A phenylalanine sits one residue from the end of the target, its aromatic ring carried on the short tail that follows a helix. The target is a DUF465 domain-containing protein from Microvirga, possibly a single domain of it, and the binder is a nanobody. All structures and effects on binding described here are inferred by computation, and none has been measured.

Target sequence: MAVHVKYPLGHRVPNADGFYSSDILPLLQNILAELADLDFAHEKNLNRIRQSAADDAEKSAMIVRLRRQHRDMREPFVHELTTLRERIDTIFR

Starting nanobody: QVQLQESGGGVVGPGGSLRLACAFSGRSSSPDIRAWFRQTPGEERDFVAAINWSGSLTSYGDFVEGRFTITRDNAKNTVNLQMNFLKPEDTADYYCAAVVWDSSDDADLYWGQGTQVTVSS

The two are predicted to dock like this:
Amino acid sequence: MAVHVKYPLGHRVPNADGFYSSDILPLLQNILAELADLDFAHEKNLNRIRQSAADDAEKSAMIVRLRRQHRDMREPFVHELTTLRERIDTIFR
Amino acid sequence: QVQLQESGGGVVGPGGSLRLACAFSGRSSSPDIRAWFRQTPGEERDFVAAINWSGSLTSYGDFVEGRFTITRDNAKNTVNLQMNFLKPEDTADYYCAAVVWDSSDDADLYWGQGTQVTVSS
């Protein structure tokens, strides 16, 4: 029986020395996984709206709202990713 | 226009090997991060591997257990996933991804269309 567990989370652990590549990688993995889940769910929801019985004006309004929600949910992860990039640039130039 | 194109998927027996490739075209960015994910129908995408611009930093999902190797060739603008000792549990659609930062430090995540890997027992 193979272990096919979806590994849910790394740790956001402060570095005592401020320089550990092993701490950066679990954080990156988790951020990418969360963004992947959000983007995949967004695409599913867009397709559901496009295939619905609503008229074009209703569909357009629903899509605008969905895109705003998607952007808002992504924002904290994009911020963390940008912060992590600065550490990567410092450590692995 | 950023584009990612996977290749190298196929059918293989247990214990076999496959080499996936992902070609990146469009704007260049440095540093960037390239990654592989996989997905079984009806499930969320699982992280497989990631690599930074220089190749000095690689990460793997726990299920990889040393069997896969991510590498990149910046001259060809490709990233590869060497997959050894394949198990039926590795059967999935494999997706290439790239993280690209724009001039405003906003990150964009781009996805390929996927390539199927089937490990039949």

Residues are numbered sequentially along each chain, without an antibody numbering scheme. Each step makes one or more swaps in the reference, the best design so far. The first reference is the starting nanobody, which cannot be placed on the target with confidence.

## Step 1: Position 105

Asp105Asn removes a negative charge from CDR3, at a residue with no reliable contacts to describe. Predicted binding is essentially unchanged. The placement remains uncertain, and the starting design stays as the reference.

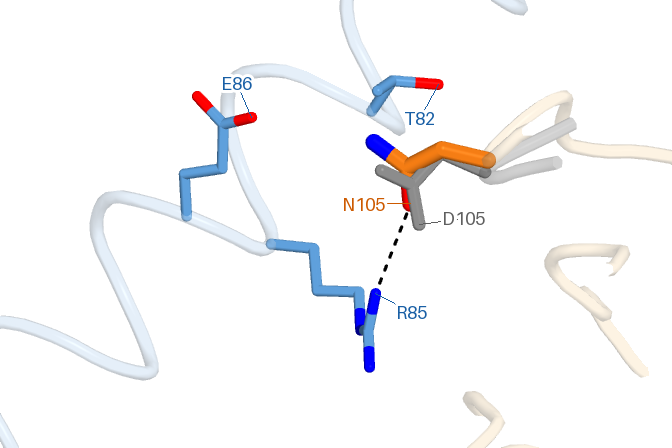
Asp105Asn with target Thr82, Arg85 and Glu86; in the close-ups, old side chains are gray, new ones orange and target residues blue. Here and below, any dashes link polar atoms that lie close in one sampled model; the text counts only contacts that most of the models share.

## Step 2: Positions 59 and 102

Ser59Ile in CDR2 comes with Asp102Glu in CDR3, and neither old residue has known partners. The variant is expected to be a stronger binder and becomes the reference.

A definite pose emerges, with Ile59 against target Leu25, Leu28 and Gln29, while Glu102 makes no lasting contact. A greasy side chain meeting two leucines is the likelier explanation, although the swaps are not tested separately.

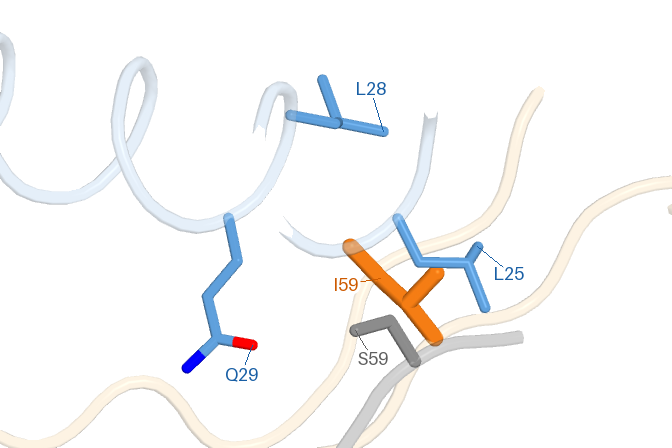
Ser59Ile with target Leu25, Leu28 and Gln29.

## Step 3: Positions 53 and 106

Trp53Arg in CDR2 and Asp106Pro in CDR3 replace residues that have no consistent contact with the target. Together they are predicted to improve binding, and both are carried forward.

Arg53 still finds no partner, and Pro106 only grazes target Val78 and Thr82. Elsewhere, binder Trp101 gains a hydrogen bond to the backbone of target Leu81 and packs against Ile88, while binder Arg45 reaches target Ala36. Proline restricts the backbone, so it may help CDR3 present its tryptophan.

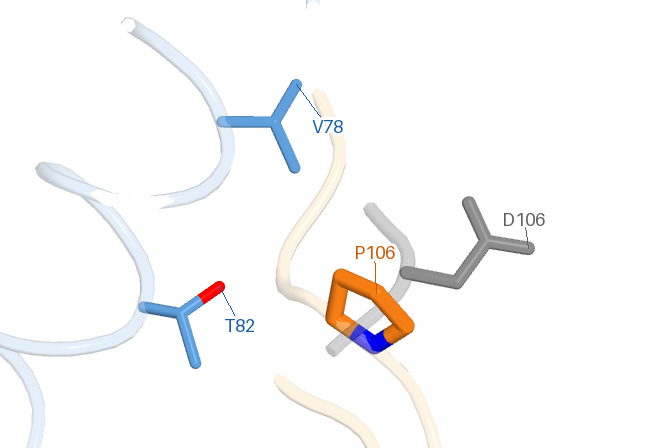
Asp106Pro with target Val78 and Thr82.

## Step 4: Positions 57 and 107

Leu57Phe alters a CDR2 residue lying against target Leu25 and Phe92. Ala107Phe alters a CDR3 residue that touches target Leu81 and Thr82 and hydrogen-bonds to Thr82 through its backbone. The pair is predicted to impair binding and is dropped.

The model no longer settles on a pose. Either ring could be too bulky, particularly where alanine lets the loop lie close to the helix.

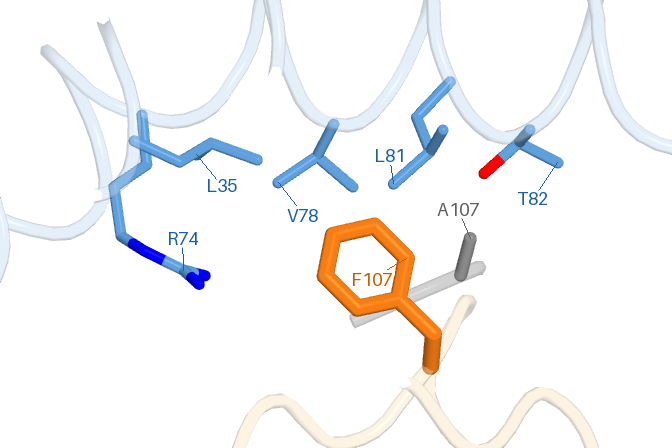
Ala107Phe with target Leu35, Arg74, Val78, Leu81 and Thr82.

## Step 5: Positions 59 and 107

Ile59Tyr replaces the side chain resting on target Leu25 and Leu28, and Ala107Val enlarges the one beside target Leu81 and Thr82. The result is expected to be a weaker binder, so the reference stands.

Again the placement is uncertain. Both enlargements of Ala107 are consistent with a tight space, but each comes with a second swap that could be responsible.

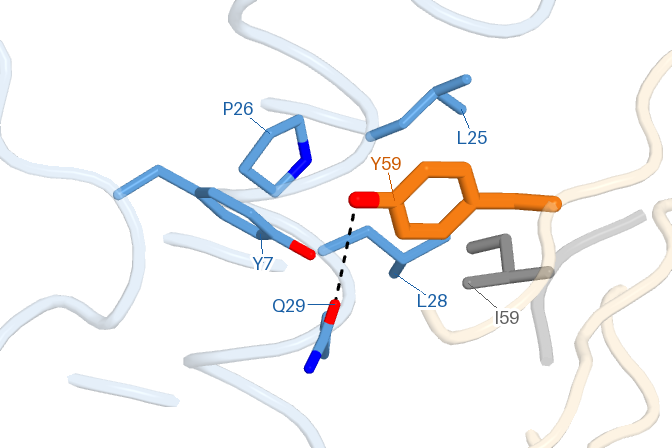
Ile59Tyr with target Tyr7, Leu25, Pro26, Leu28 and Gln29.

## Step 6: Position 56

Ser56Ala removes a hydroxyl from CDR2, where the serine touches target Phe92 and hydrogen-bonds to its backbone. This single swap is predicted to boost binding and enters the reference.

Ala56 gives up the hydrogen bond but stays against Phe92, and neighboring binder Leu57 now reaches target Ile88. A methyl group probably suits these nonpolar surroundings better. A hydrogen bond does not always repay the cost of taking a polar group out of water.

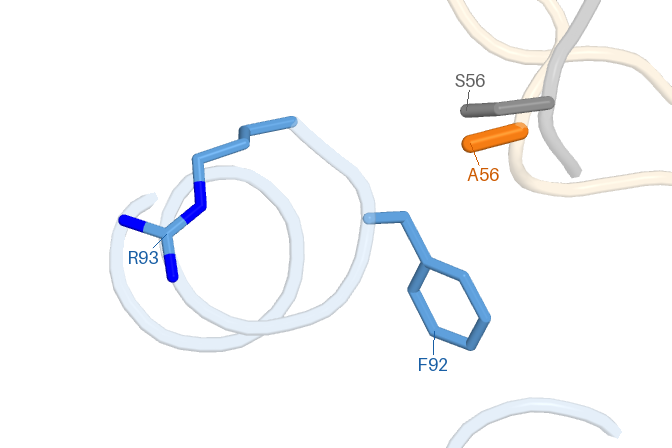
Ser56Ala with target Phe92 and Arg93.

## Step 7: Positions 58, 105 and 108

Thr58Ile changes a CDR2 residue that just brushes target Leu25. Asp105Gly and Asp108Asn remove two CDR3 charges that have no regular partners. The three swaps are predicted to improve binding, and all are kept.

Ile58 still only brushes Leu25, Gly105 lightly meets target Thr82, and Asn108 has no steady partner. Binder Trp101 adds packing against Thr82. The loop may sit better with less negative charge or a flexible glycine, but no one swap can take the credit.

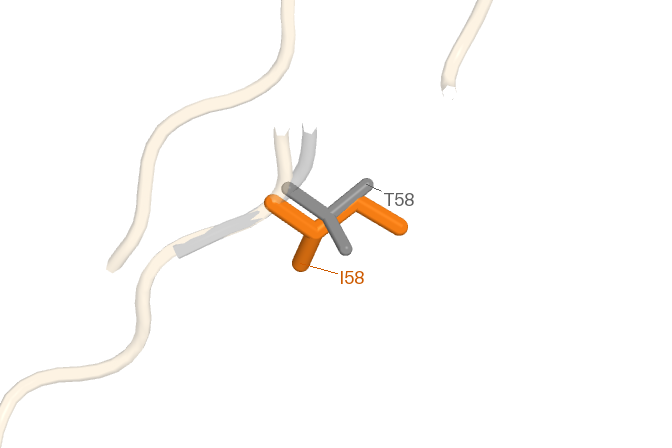
Thr58Ile, with no target residue near enough to be drawn.

## Step 8: Positions 54, 57 and 59

Ser54Asp, Leu57Thr and Ile59Asp all fall in CDR2. Ser54 hydrogen-bonds to the backbone of target Phe92 and Arg93, Leu57 touches target Leu25, Leu28, Ile88 and Phe92, and Ile59 covers target Leu25, Leu28 and Gln29. The combination is predicted to diminish binding sharply and is discarded.

No reliable pose remains. Polar and charged groups are probably poor substitutes for the two side chains covering this hydrophobic patch.

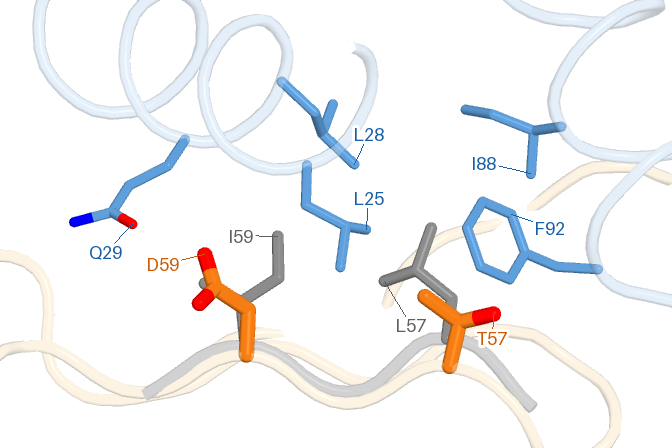
Leu57Thr and Ile59Asp, with the variant laid onto the reference's pose, beside target Leu25, Leu28, Gln29, Ile88 and Phe92.

## Step 9: Positions 103 and 109

In CDR3, Ser103Pro replaces a residue that skims target Arg85, and Leu109Thr replaces one packed against target Leu35. This design is expected to be a much weaker binder and is set aside.

New contacts do appear, including hydrogen bonds from the Pro103 backbone to target Arg85 and from Thr109 to target Arg74. However, the Leu35 contact goes, and binder Trp101 loses target Thr82. The lost packing may outweigh the gains, or proline may distort the loop.

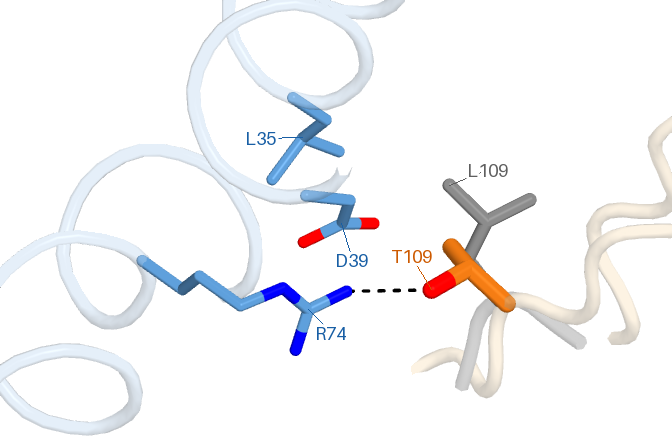
Leu109Thr with target Leu35, Asp39 and Arg74.

## Step 10: Positions 50, 102 and 103

Ala50Gly changes a CDR2 residue without a steady target contact. Glu102Gln changes one whose backbone hydrogen-bonds to target Arg85, and Ser103Ala one that skims the same arginine. The set is predicted to impair binding, leaving the reference in place.

The contacts stay the same and do not explain the result. Losing a negative charge near Arg85, or loosening CDR2 with glycine, might contribute.

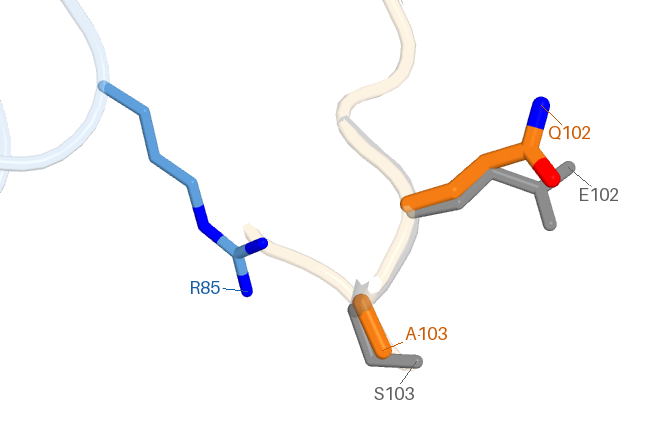
Glu102Gln and Ser103Ala with target Arg85.

## Step 11: Positions 54, 103 and 109

Ser54Gln lengthens the residue bonded to the backbone of target Phe92 and Arg93. It comes with Ser103Pro, near target Arg85, and Leu109Asp, at the contact with target Leu35. A far weaker binder is expected, and none of the swaps is kept.

The pose becomes uncertain. Aspartate is a poor match for a leucine, and glutamine may be too long to reproduce serine's bonds. Proline also appears in step 9, so its effect cannot be separated from that of losing Leu109.

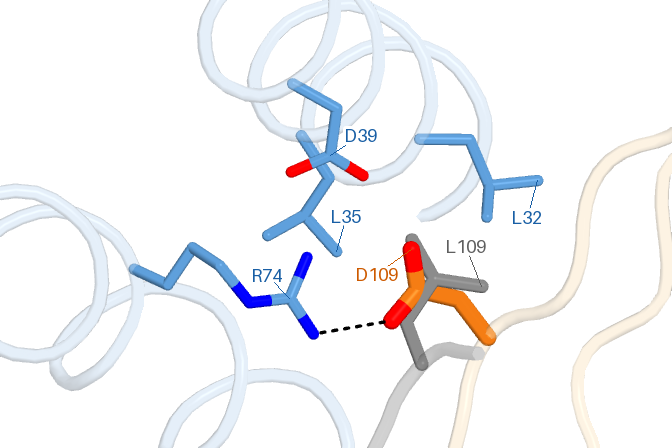
Leu109Asp with target Leu32, Leu35, Asp39 and Arg74.

## Step 12: Positions 59 and 101

Ile59Leu reshapes the side chain on target Leu25, Leu28 and Gln29. Trp101Phe shrinks a CDR3 residue that spans target Leu81, Thr82, Arg85 and Ile88 and hydrogen-bonds to the Leu81 backbone. These swaps are predicted to diminish binding and are not retained.

Leu59 keeps only Leu25. Phe101 keeps Leu81 and Arg85 but lacks the ring NH needed for the hydrogen bond. Binder Ile33 and Trp111 pick up contacts, apparently too little to compensate. Even conservative swaps can give up a good deal of fit.

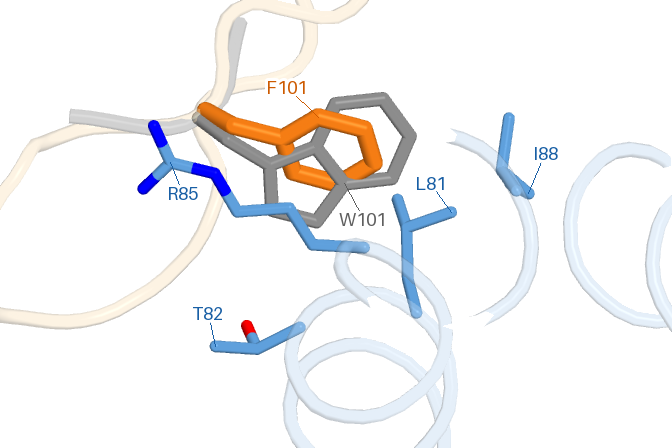
Trp101Phe with target Leu81, Thr82, Arg85 and Ile88.

## Step 13: Positions 57 and 59

Leu57Trp and Ile59His put rings in place of the two aliphatic residues that share target Leu25 and Leu28. They are predicted to impair binding severely, and the reference is unchanged.

The nanobody can no longer be placed reliably. Tryptophan may crowd the patch, while histidine is both flatter and more polar than isoleucine.

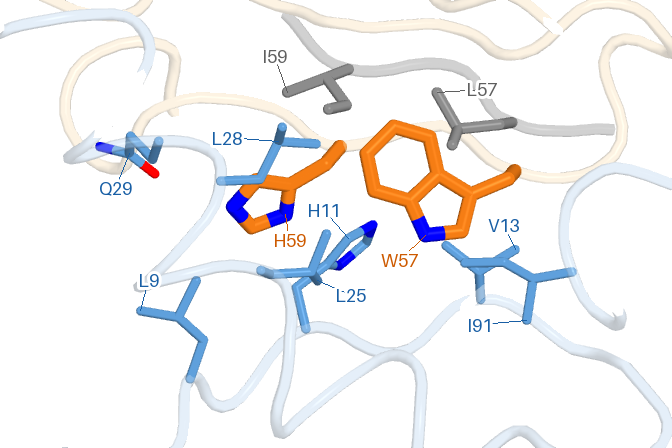
Leu57Trp and Ile59His with target residues including Leu25, Leu28, Gln29 and Ile91.

## Step 14: Position 99

Val99Ile adds one carbon to a CDR3 side chain resting on target Leu81. The variant is expected to be a much weaker binder and is rejected.

Ile99 touches target Leu32 as well as Leu81, but binder framework residues Tyr95 and Trp111 both lose target Phe40. The extra bulk seems to act as a wedge, shifting the nanobody so that a local gain costs packing farther away.

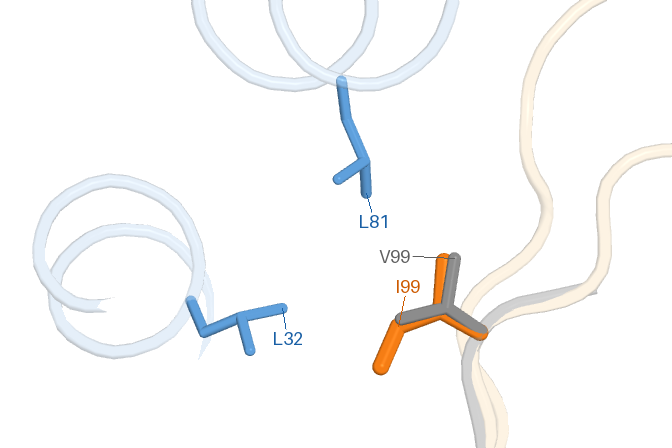
Val99Ile, with the old binder laid onto the new pose, beside target Leu32 and Leu81.

## Step 15: Positions 56, 58 and 59

Ala56Asp places a charge at the contact with target Phe92. Ile58Leu changes a residue brushing target Leu25, and Ile59Leu one lying on Leu25, Leu28 and Gln29. The trio is predicted to diminish binding greatly and is dropped.

No dependable pose is found. Aspartate beside the aromatic ring is a plausible cause, in keeping with step 6, though the leucines may add to the loss.

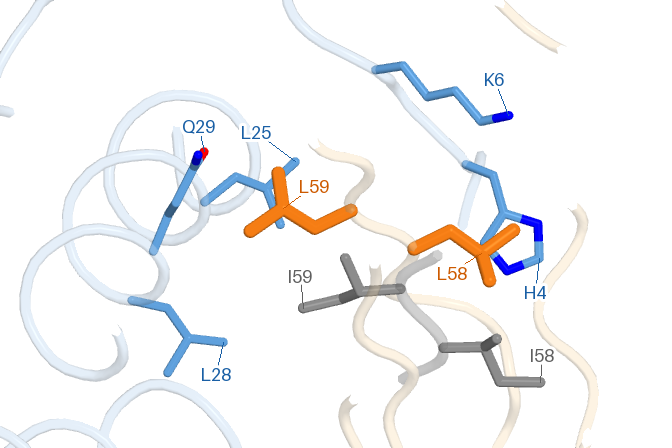
Ile59Leu and Ile58Leu with target His4, Lys6, Leu25, Leu28 and Gln29.

## Step 16: Position 103

Ser103Gly removes the side chain that skims target Arg85. Binding is predicted to stay about the same, so the reference keeps its serine.

The Gly103 backbone gains a hydrogen bond to Arg85 as binder Glu102 loses its own. One bond appears to replace the other, and the serine side chain seems to matter little.

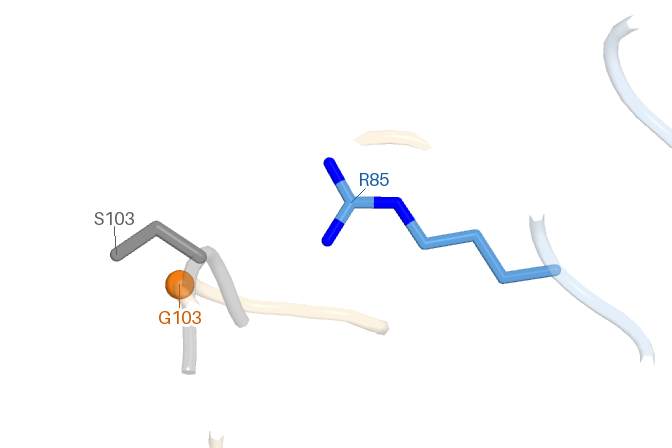
Ser103Gly with target Arg85.

## Step 17: Positions 31 and 54

Pro31His changes a CDR1 residue touching target Asp89, and Ser54Trp replaces the serine bonded to the backbone of target Phe92 and Arg93. Together they are predicted to impair binding substantially, and neither is kept.

His31 touches target Arg85 and Asp89 and hydrogen-bonds to the latter. Trp54 leans on Arg93 but makes neither of serine's bonds. Losing that hold on the tail is a likely cost, though proline may also have helped shape CDR1.

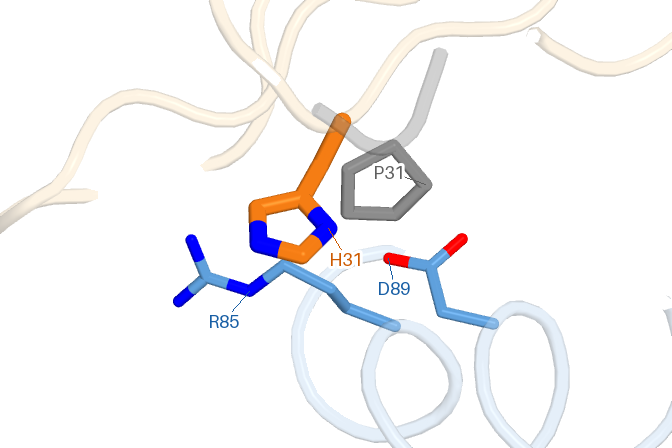
Pro31His with target Arg85 and Asp89.

## Step 18: Positions 56 and 59

Ala56Ser restores the hydroxyl beside target Phe92, while Ile59Phe sets a ring where isoleucine meets target Leu25, Leu28 and Gln29. The outcome is expected to be a far weaker binder, and the reference stands.

Ser56 regains its hydrogen bond, and Phe59 touches the same three residues. Yet binder Asn52 loses its bond to the Phe92 backbone, and binder Leu57 loses target Leu28. Undoing step 6 probably accounts for part of the loss, and the ring may also displace CDR2.

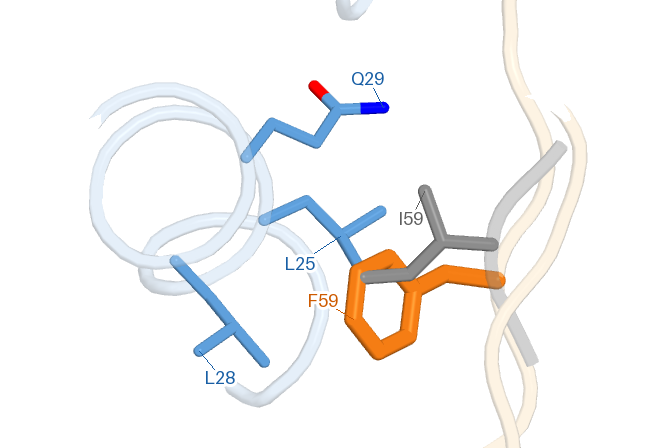
Ile59Phe with target Leu25, Leu28 and Gln29.

## The resulting design

The best design is the one from step 7, carrying Trp53Arg, Ser56Ala, Thr58Ile, Ser59Ile, Asp102Glu, Asp105Gly, Asp106Pro and Asp108Asn. It has a confidently modelled interface and is expected to be a much stronger binder than the start.

Final nanobody: QVQLQESGGGVVGPGGSLRLACAFSGRSSSPDIRAWFRQTPGEERDFVAAINRSGALIIYGDFVEGRFTITRDNAKNTVNLQMNFLKPEDTADYYCAAVVWESSGPANLYWGQGTQVTVSS

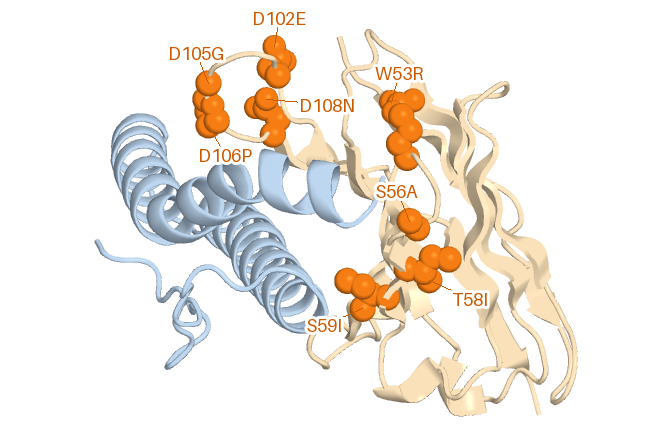
The final complex, with the target pale blue, the binder pale orange and side chains that differ from the start shown as orange spheres.

## What this target wants

The predictions favor close-fitting aliphatic side chains in CDR2. Binder Leu57 and Ile59 cover target Leu25 and Leu28, with Leu57 extending to Ile88 and Phe92. Beside Phe92, alanine is preferred to serine at binder position 56, while binder Asn52 and Ser54 hold the tail's backbone through hydrogen bonds.

In CDR3, they favor Trp101 for its broad packing and its bond to target Leu81, compact Val99 and Ala107 against that same leucine, and hydrophobic Leu109 against target Leu35. Position 103 tolerates glycine.

The framework contributes too. Binder Phe37 lies on target Leu32, Ala33 and Ala36, binder Tyr95 and Trp111 pack against target Phe40, and binder Arg45 forms a salt bridge with target Asp37. None of these binder positions is varied, so their preferences are untested.

The predictions argue against rings or polar groups at binder positions 57 and 59, larger residues at 54, 99 and 107, and polar replacements at 56 and 109. Only the findings at 56, 99 and 103 among these rest on single swaps, so the others are less certain. Throughout, a new contact is best judged by what happens to the rest of the modelled interface.